Editing a minibinder against Methanobrevibacter flavodoxin

The target was a flavodoxin from Methanobrevibacter, one of a family of small flavin-carrying electron-transfer proteins.

Target sequence: MVNNLVAYFSCTGTSKNAAIKLANVVDGDLFEILPETPYSSDDLNYRNSESRNVKERDGKEIPKVSTKVNDINQYDTVYLVFPIWWYVAPKIINSFLEEYDLSGKRIVVSYTSGGSSLGNTIPELEPSAPGAEFISGVRFTSSDSEVDIKSKLNL

Starting binder, 67 residues: GVEEKLAKYIDDEELIKDFIDDVRELKKQGKDSIDDIVFARIVEFGFGPFPLTDEELKKAVAIVFND

A model of the two together, with the target as the first chain:
């Protein structure tokens, strides 16, 4: 039996809604990646060079995850779903990956964006999960159905 | 229509459709003001250089919000 985890990060719900649909498509367990300190609107002010999101982008702050997968070893594939921040994954995704030994697992990287591609996302995530096989997923939109998601992922 | 009005801000027909759907979904989720939708749009769809200025983004959101 192949077990799938669908792990997502979402501040305002778009990536969450995509993750729910994906979990239905792959019959996966849904898991929310939550920060220990929720992001406030001031934290997300991308124009302020002193805001948390900019500090995290620059490696000056490292986000911590408050949620924990009970038994990561049961899953063969981890699907990630998150918004693109600064042309990569939000750094909380790196923090999530670093909590586990994911060697030998498949990590399918899917995302929401206004049109941006993955950019440098996979190369920036790879050091956080040594030995895992990273697979380019697809961009999800608010209008994607489960059928659309299944098609985009060739399932 | 809404698509025609948005064309002055977004040059890709598929991205226009996605933009409309995103704004409507955010409104359905309870984001009750243009400023809240602009904020959510930025957060869920990318920090960094946008093809639109903040003023243009606000105007584009307003076109869909007020439709």
């Amino acid at each position: 039996m192949v077990n799938n985890l669908v792990a997502y990060f979402s501040c305002t719900g778009t990536s969450k809604n995509a993750a729910i649909k994906l979990a239905n498509v792959v019959d996966g367990d849904l898991f929310e990646i939550l920060p220990e300190t929720p992001y406030s609107s001031d934290d997300l002010n991308y124009r302020n060079s002193e805001s948390r999101n900019v500090k995290e982008r620059d490696g000056k702050e490292i986000p911590k995850v408050s949620t924990k997968v009970n038994d990561i070893n049961q899953y063969d594939t981890v699907y990630l779903v998150f918004p693109i921040w600064w042309y990569v994954a939000p750094k909380i995704i790196n923090s999530f990956l670093e909590e586990y030994d994911l060697s030998g697992k498949r990590i399918v990287v899917s995302y929401t964006s206004g049109g941006s591609s993955l950019g440098n996302t996979i190369p920036e995530l790879e050091p956080s999960a040594p030995g895992a096989e990273f697979i380019s997923g697809v961009r999800f939109t608010s209008s994607d159905s489960e059928v659309d998601i299944k098609s985009k992922l060739n399932l | 229509g809404v698509e025609e009005k948005l064309a002055k801000y977004i040059d890709d027909e598929e991205l226009i459709k996605d933009f409309i759907d995103d704004v409507r979904e955010l409104k359905k989720q309870g984001k009750d003001s243009i400023d809240d939708i602009v904020f959510a749009r930025i957060v869920e769809f990318g920090f960094g250089p946008f093809p639109l200025t903040d003023e243009e983004l606000k105007k584009a959101v307003a076109i869909v919000f007020n439709d």

The site on the target comprised a polar stretch from S10 to S15, an aromatic region around Y46, W85, W86 and Y87, and two neighboring segments, T112 to G115 and R139 to S143. The binder faced it mainly with helix 2, helix 3 and the following loop. All structures and binding outcomes here were computed, and none was measured. Each round edited the best design so far, called the reference, and was compared with it.

Round 1. L15E+E25Y+R41E, in binder helices 2 and 3, was predicted to disfavor binding. E25 had rested against target S142, while L15 and R41 had only grazed the surface near target G114. The variant could not be placed reliably on the target, and no single edit could be blamed. The starting design remained the reference.

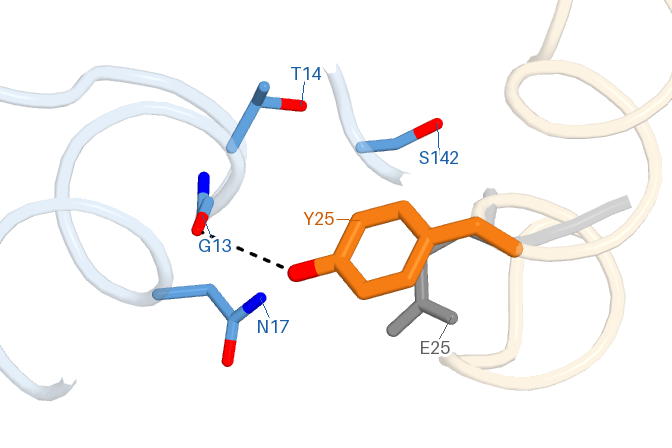
E25Y is shown with target G13, T14, N17 and S142, with the old side chain gray, the new one orange and target residues blue. Dashes in these pictures mark polar contacts in a single prediction; the text counts only contacts that most of the models share.

Round 2. Taken on its own, D21N appeared binding-neutral in the model. Like the aspartate, the new asparagine in helix 2 hydrogen-bonded to target S143. A serine can pair with either an acid or an amide, so the charge seemed dispensable. The edit was not kept.

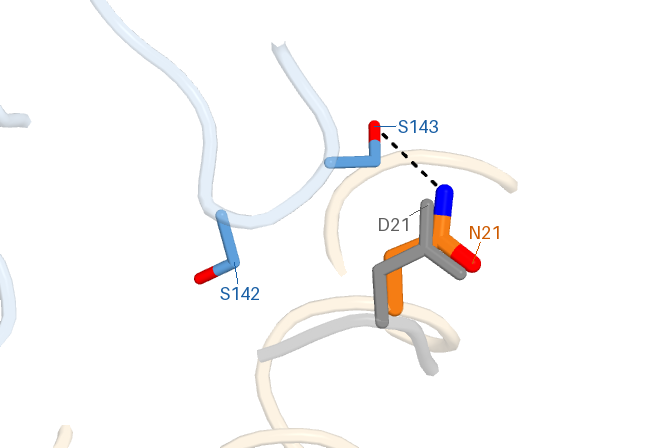
D21N is shown with target S142 and S143.

Round 3. With E44Y, predicted binding fell sharply. From helix 3, E44 had hydrogen-bonded to the side chains of target S10 and T12 and the backbone of C11, T12, G13 and S15. The tyrosine variant had no dependable pose and was dropped. A bulky neutral ring probably could not replace a carboxylate among so many hydrogen-bond donors.

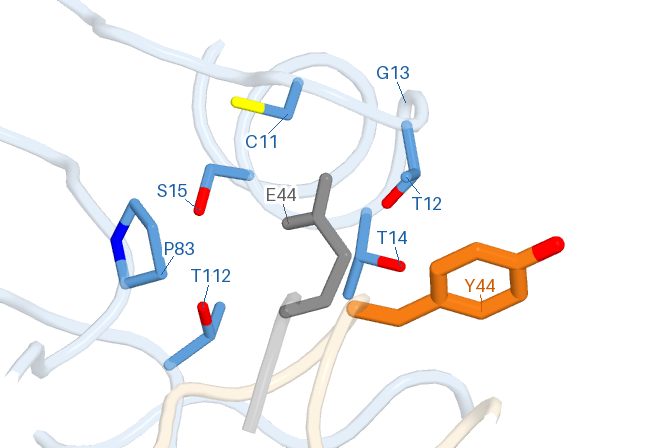
E44Y is shown with target C11 to S15, P83 and T112.

Round 4. A40L, in helix 3, was predicted to disfavor binding. The alanine had sat against target T12, and with leucine the binder's placement became uncertain. There may have been too little room for a larger side chain, and alanine stayed.

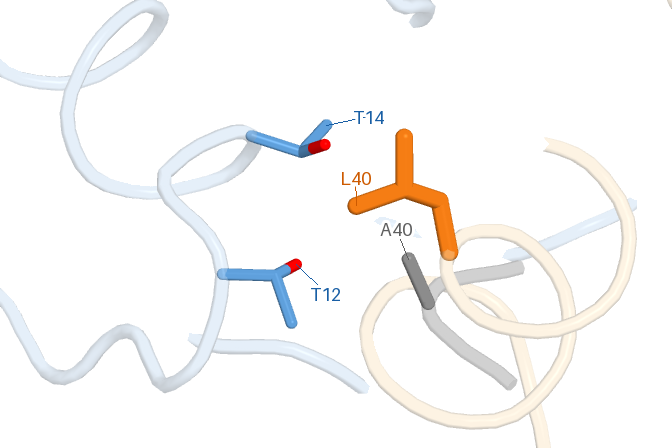
A40L is shown with target T12 and T14.

Round 5. By itself, E25M appeared neutral for predicted binding. Methionine lay against target S142 just as glutamate had, suggesting that this helix 2 contact did not depend on charge. The reference was unchanged.

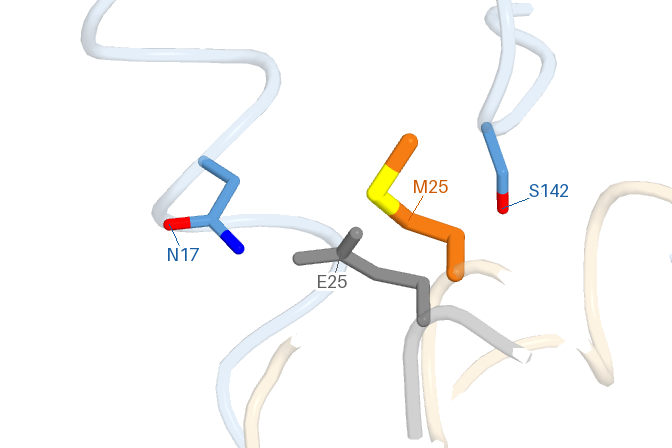
E25M is shown with target N17 and S142.

Round 6. With G48P, predicted binding rose greatly. This glycine, in the loop after helix 3, had only brushed target W86, whereas proline nestled against target Y46, W86 and Y87. Proline stacks well on aromatic rings and restricts the backbone, and either property may have helped. Although binder E44 lost a hydrogen bond to target T12, this design became the reference.

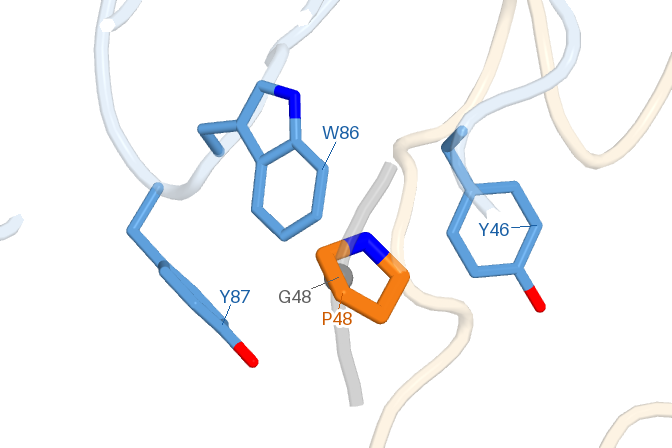
G48P is shown with target Y46, W86 and Y87.

Round 7. D21N+E44N+F45Y, in helices 2 and 3, was computed to disfavor binding. Binder position 21 remained marginal, and Y45 added hydrogen bonds to target S142. The shorter, uncharged N44 bonded to target T12 and T14 but lost glutamate's bonds to S10, S15 and the C11 backbone. That loss was a plausible cause, though not isolated, and the set was discarded.

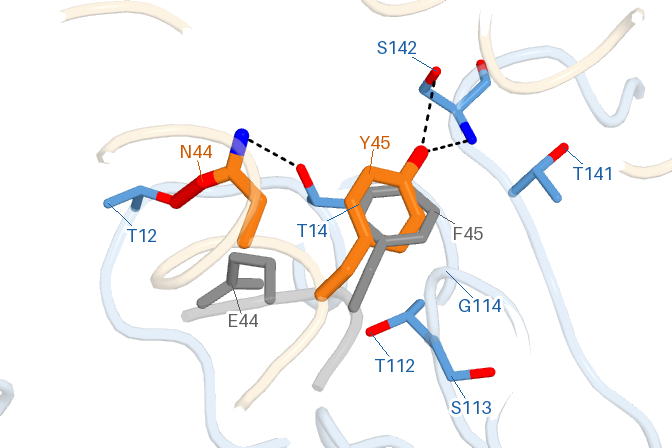
F45Y and E44N are shown with target T12, T14, T112 to G114, T141 and S142.

Round 8. Taken alone, D18Y appeared strongly unfavorable to predicted binding. Tyrosine preserved this helix 2 position's contact with target T141 but gave up the salt bridge to R139, and binder L15 lost touch with target G115. In this setting the ring apparently offered nothing in exchange for the charge pair. The edit was rejected.

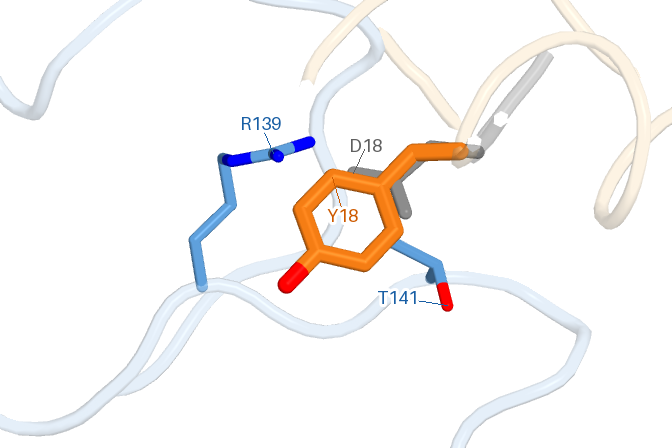
D18Y is shown with target R139 and T141.

Round 9. With D22W, predicted binding went down. The helix 2 aspartate had bonded to both the side chain and backbone of target S142. Tryptophan kept contact with S142 and bonded to target T14, but binder D18 traded its R139 salt bridge for bonds to S142. The large ring may have shifted the helix, and it was not retained.

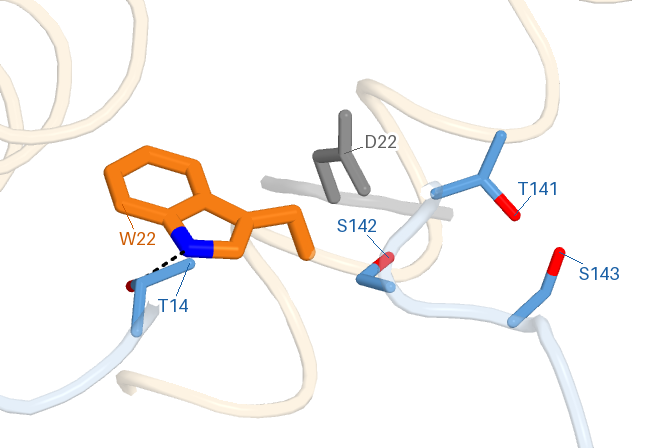
D22W is shown with target T14 and T141 to S143.

Round 10. E44Q, in helix 3, was predicted to disfavor binding strongly. Glutamine bonded to target T12 but lost the bonds to S10, S15 and the backbone of C11 and T14. Because the two side chains are nearly the same size, the result pointed to a need for the carboxylate itself. Glutamate stayed.

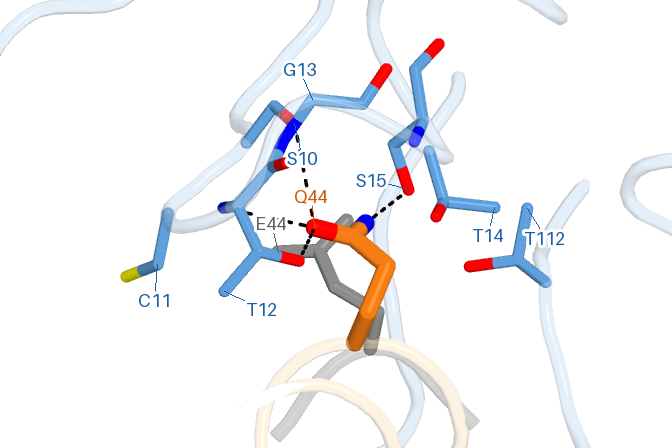
E44Q is shown with target S10 to S15 and T112.

Round 11. On its own, K31S appeared to leave modelled binding about the same. This loop lysine only skimmed target T12 in the reference, and serine made no lasting contact, so there was probably little to lose. The edit was not carried forward.

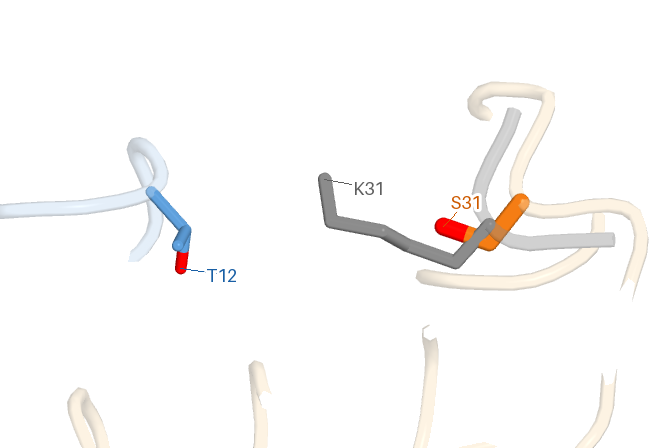
K31S is shown with target T12.

Round 12. With F47M, predicted binding went up. In the loop after helix 3, methionine kept phenylalanine's contacts with target Y46, N53 and W85 and its backbone bonds to I84 and W86, while losing the packing against W86. A flexible side chain may have fitted more comfortably, but the contacts did not explain the gain. This design became the reference.

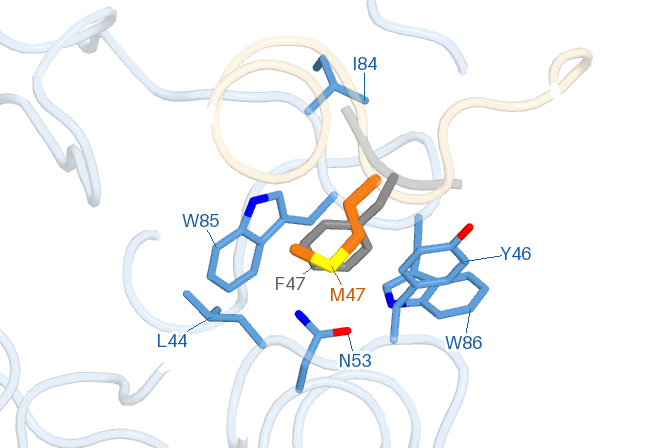
F47M is shown with target L44, Y46, N53 and I84 to W86.

Round 13. D22Q, in helix 2, had a neutral influence on predicted binding. Glutamine still touched target S142 but no longer hydrogen-bonded to it. Binder E44 meanwhile gained bonds to target T12 and G13 and lost one to T14, so the changes may have balanced. The reference stood.

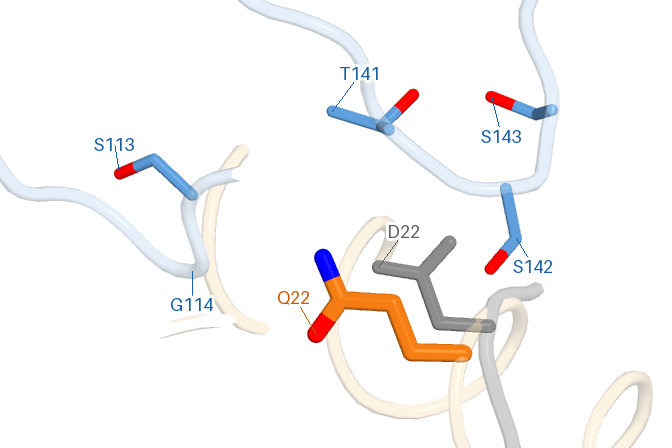
D22Q is shown with target S113, G114 and T141 to S143.

Round 14. Taken together, D18S+F39L+E44R appeared highly unfavorable to predicted binding. The edits removed the acid paired with target R139, shrank the helix 3 side chain lying against target T12, S41 and L44, and reversed the charge facing S10 to S15. No trustworthy pose emerged, and the set was dropped. Earlier rounds made arginine a likely culprit, although the effects could not be separated.

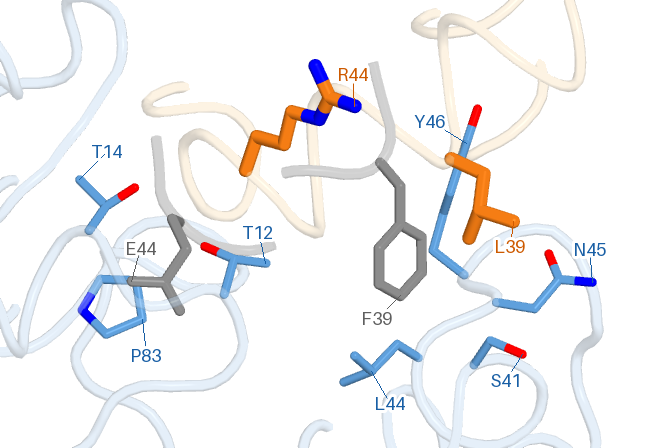
E44R and F39L are shown with target T12, T14, S41, L44 to Y46 and P83.

Round 15. With F45Y+M47F+P48G, predicted binding dropped steeply. Y45 kept the backbone bond to target G114, and F47 added contacts with target L44 and W86, but G48 scarcely reached the Y46 and W86 rings that proline had covered. Undoing both earlier gains probably accounted for the fall, leaving the effect of F45Y unknown. None of the edits was kept.

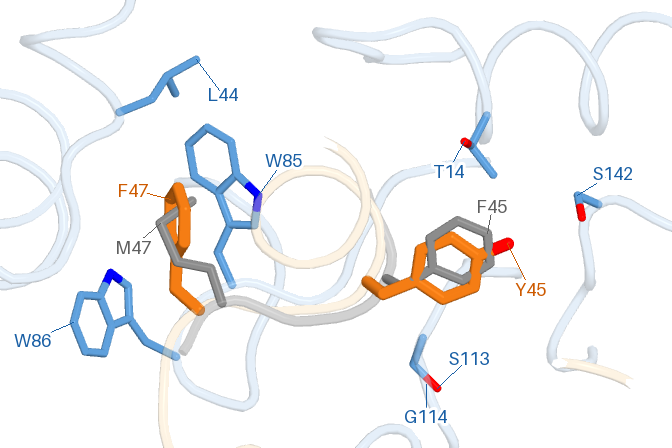
M47F and F45Y are shown with target T14, L44, W85, W86, S113, G114 and S142.

Round 16. D18Y+D22Q+F45Y, in helices 2 and 3, was predicted to favor binding. Y18 gave up the salt bridge to target R139 but lay against G115 as well as T141. Q22 bonded to the backbone of target S113, G114 and T141, which it had not done alone, and Y45 touched target T112 in place of S142. Since D18Y alone had fared badly in an earlier reference and D22Q alone had been neutral, the edits may have worked cooperatively, with none earning separate credit. All three were kept.

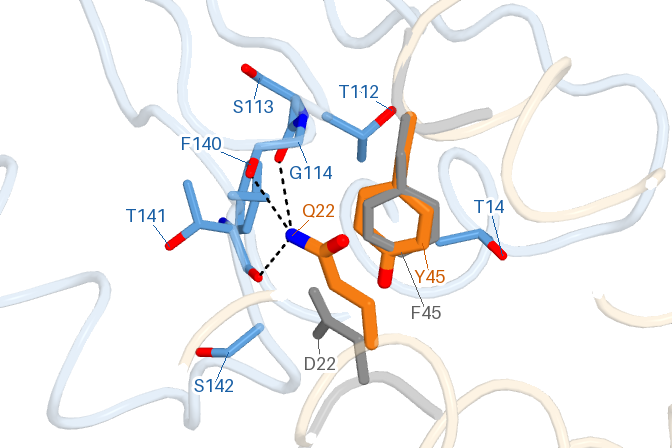
F45Y and D22Q are shown with target T14, T112 to G114 and F140 to S142.

The best design carried D18Y+D22Q+F45Y+F47M+G48P. It had a confidently modelled interface and was predicted to bind far better than the start.

Final sequence: GVEEKLAKYIDDEELIKYFIDQVRELKKQGKDSIDDIVFARIVEYGMPPFPLTDEELKKAVAIVFND

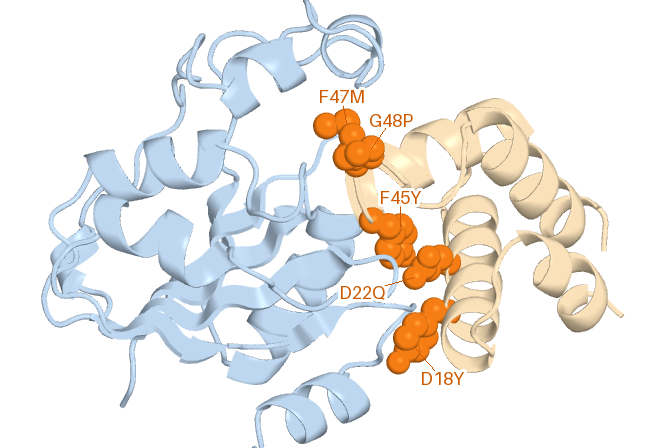
The final complex is shown with the target pale blue, the binder pale orange and side chains that differ from the start as orange spheres.

Overall, the predictions favored a glutamate at binder position 44, hydrogen-bonded into target S10 to S15, with a small residue at 40 beside T12. Against the target's aromatic region they favored proline at binder 48 and methionine over phenylalanine at 47. On the other flank they favored Y18, Q22 and Y45 as a set, and without those partners aspartate was preferred at 18. Binder positions 21, 25 and 31 tolerated the single edits tried, while F39, V43 and D54 made contacts that were never tested individually. The changes to avoid, by these predictions, were replacing E44, even with glutamine, putting leucine at 40 or tryptophan at 22, and returning to glycine at 48.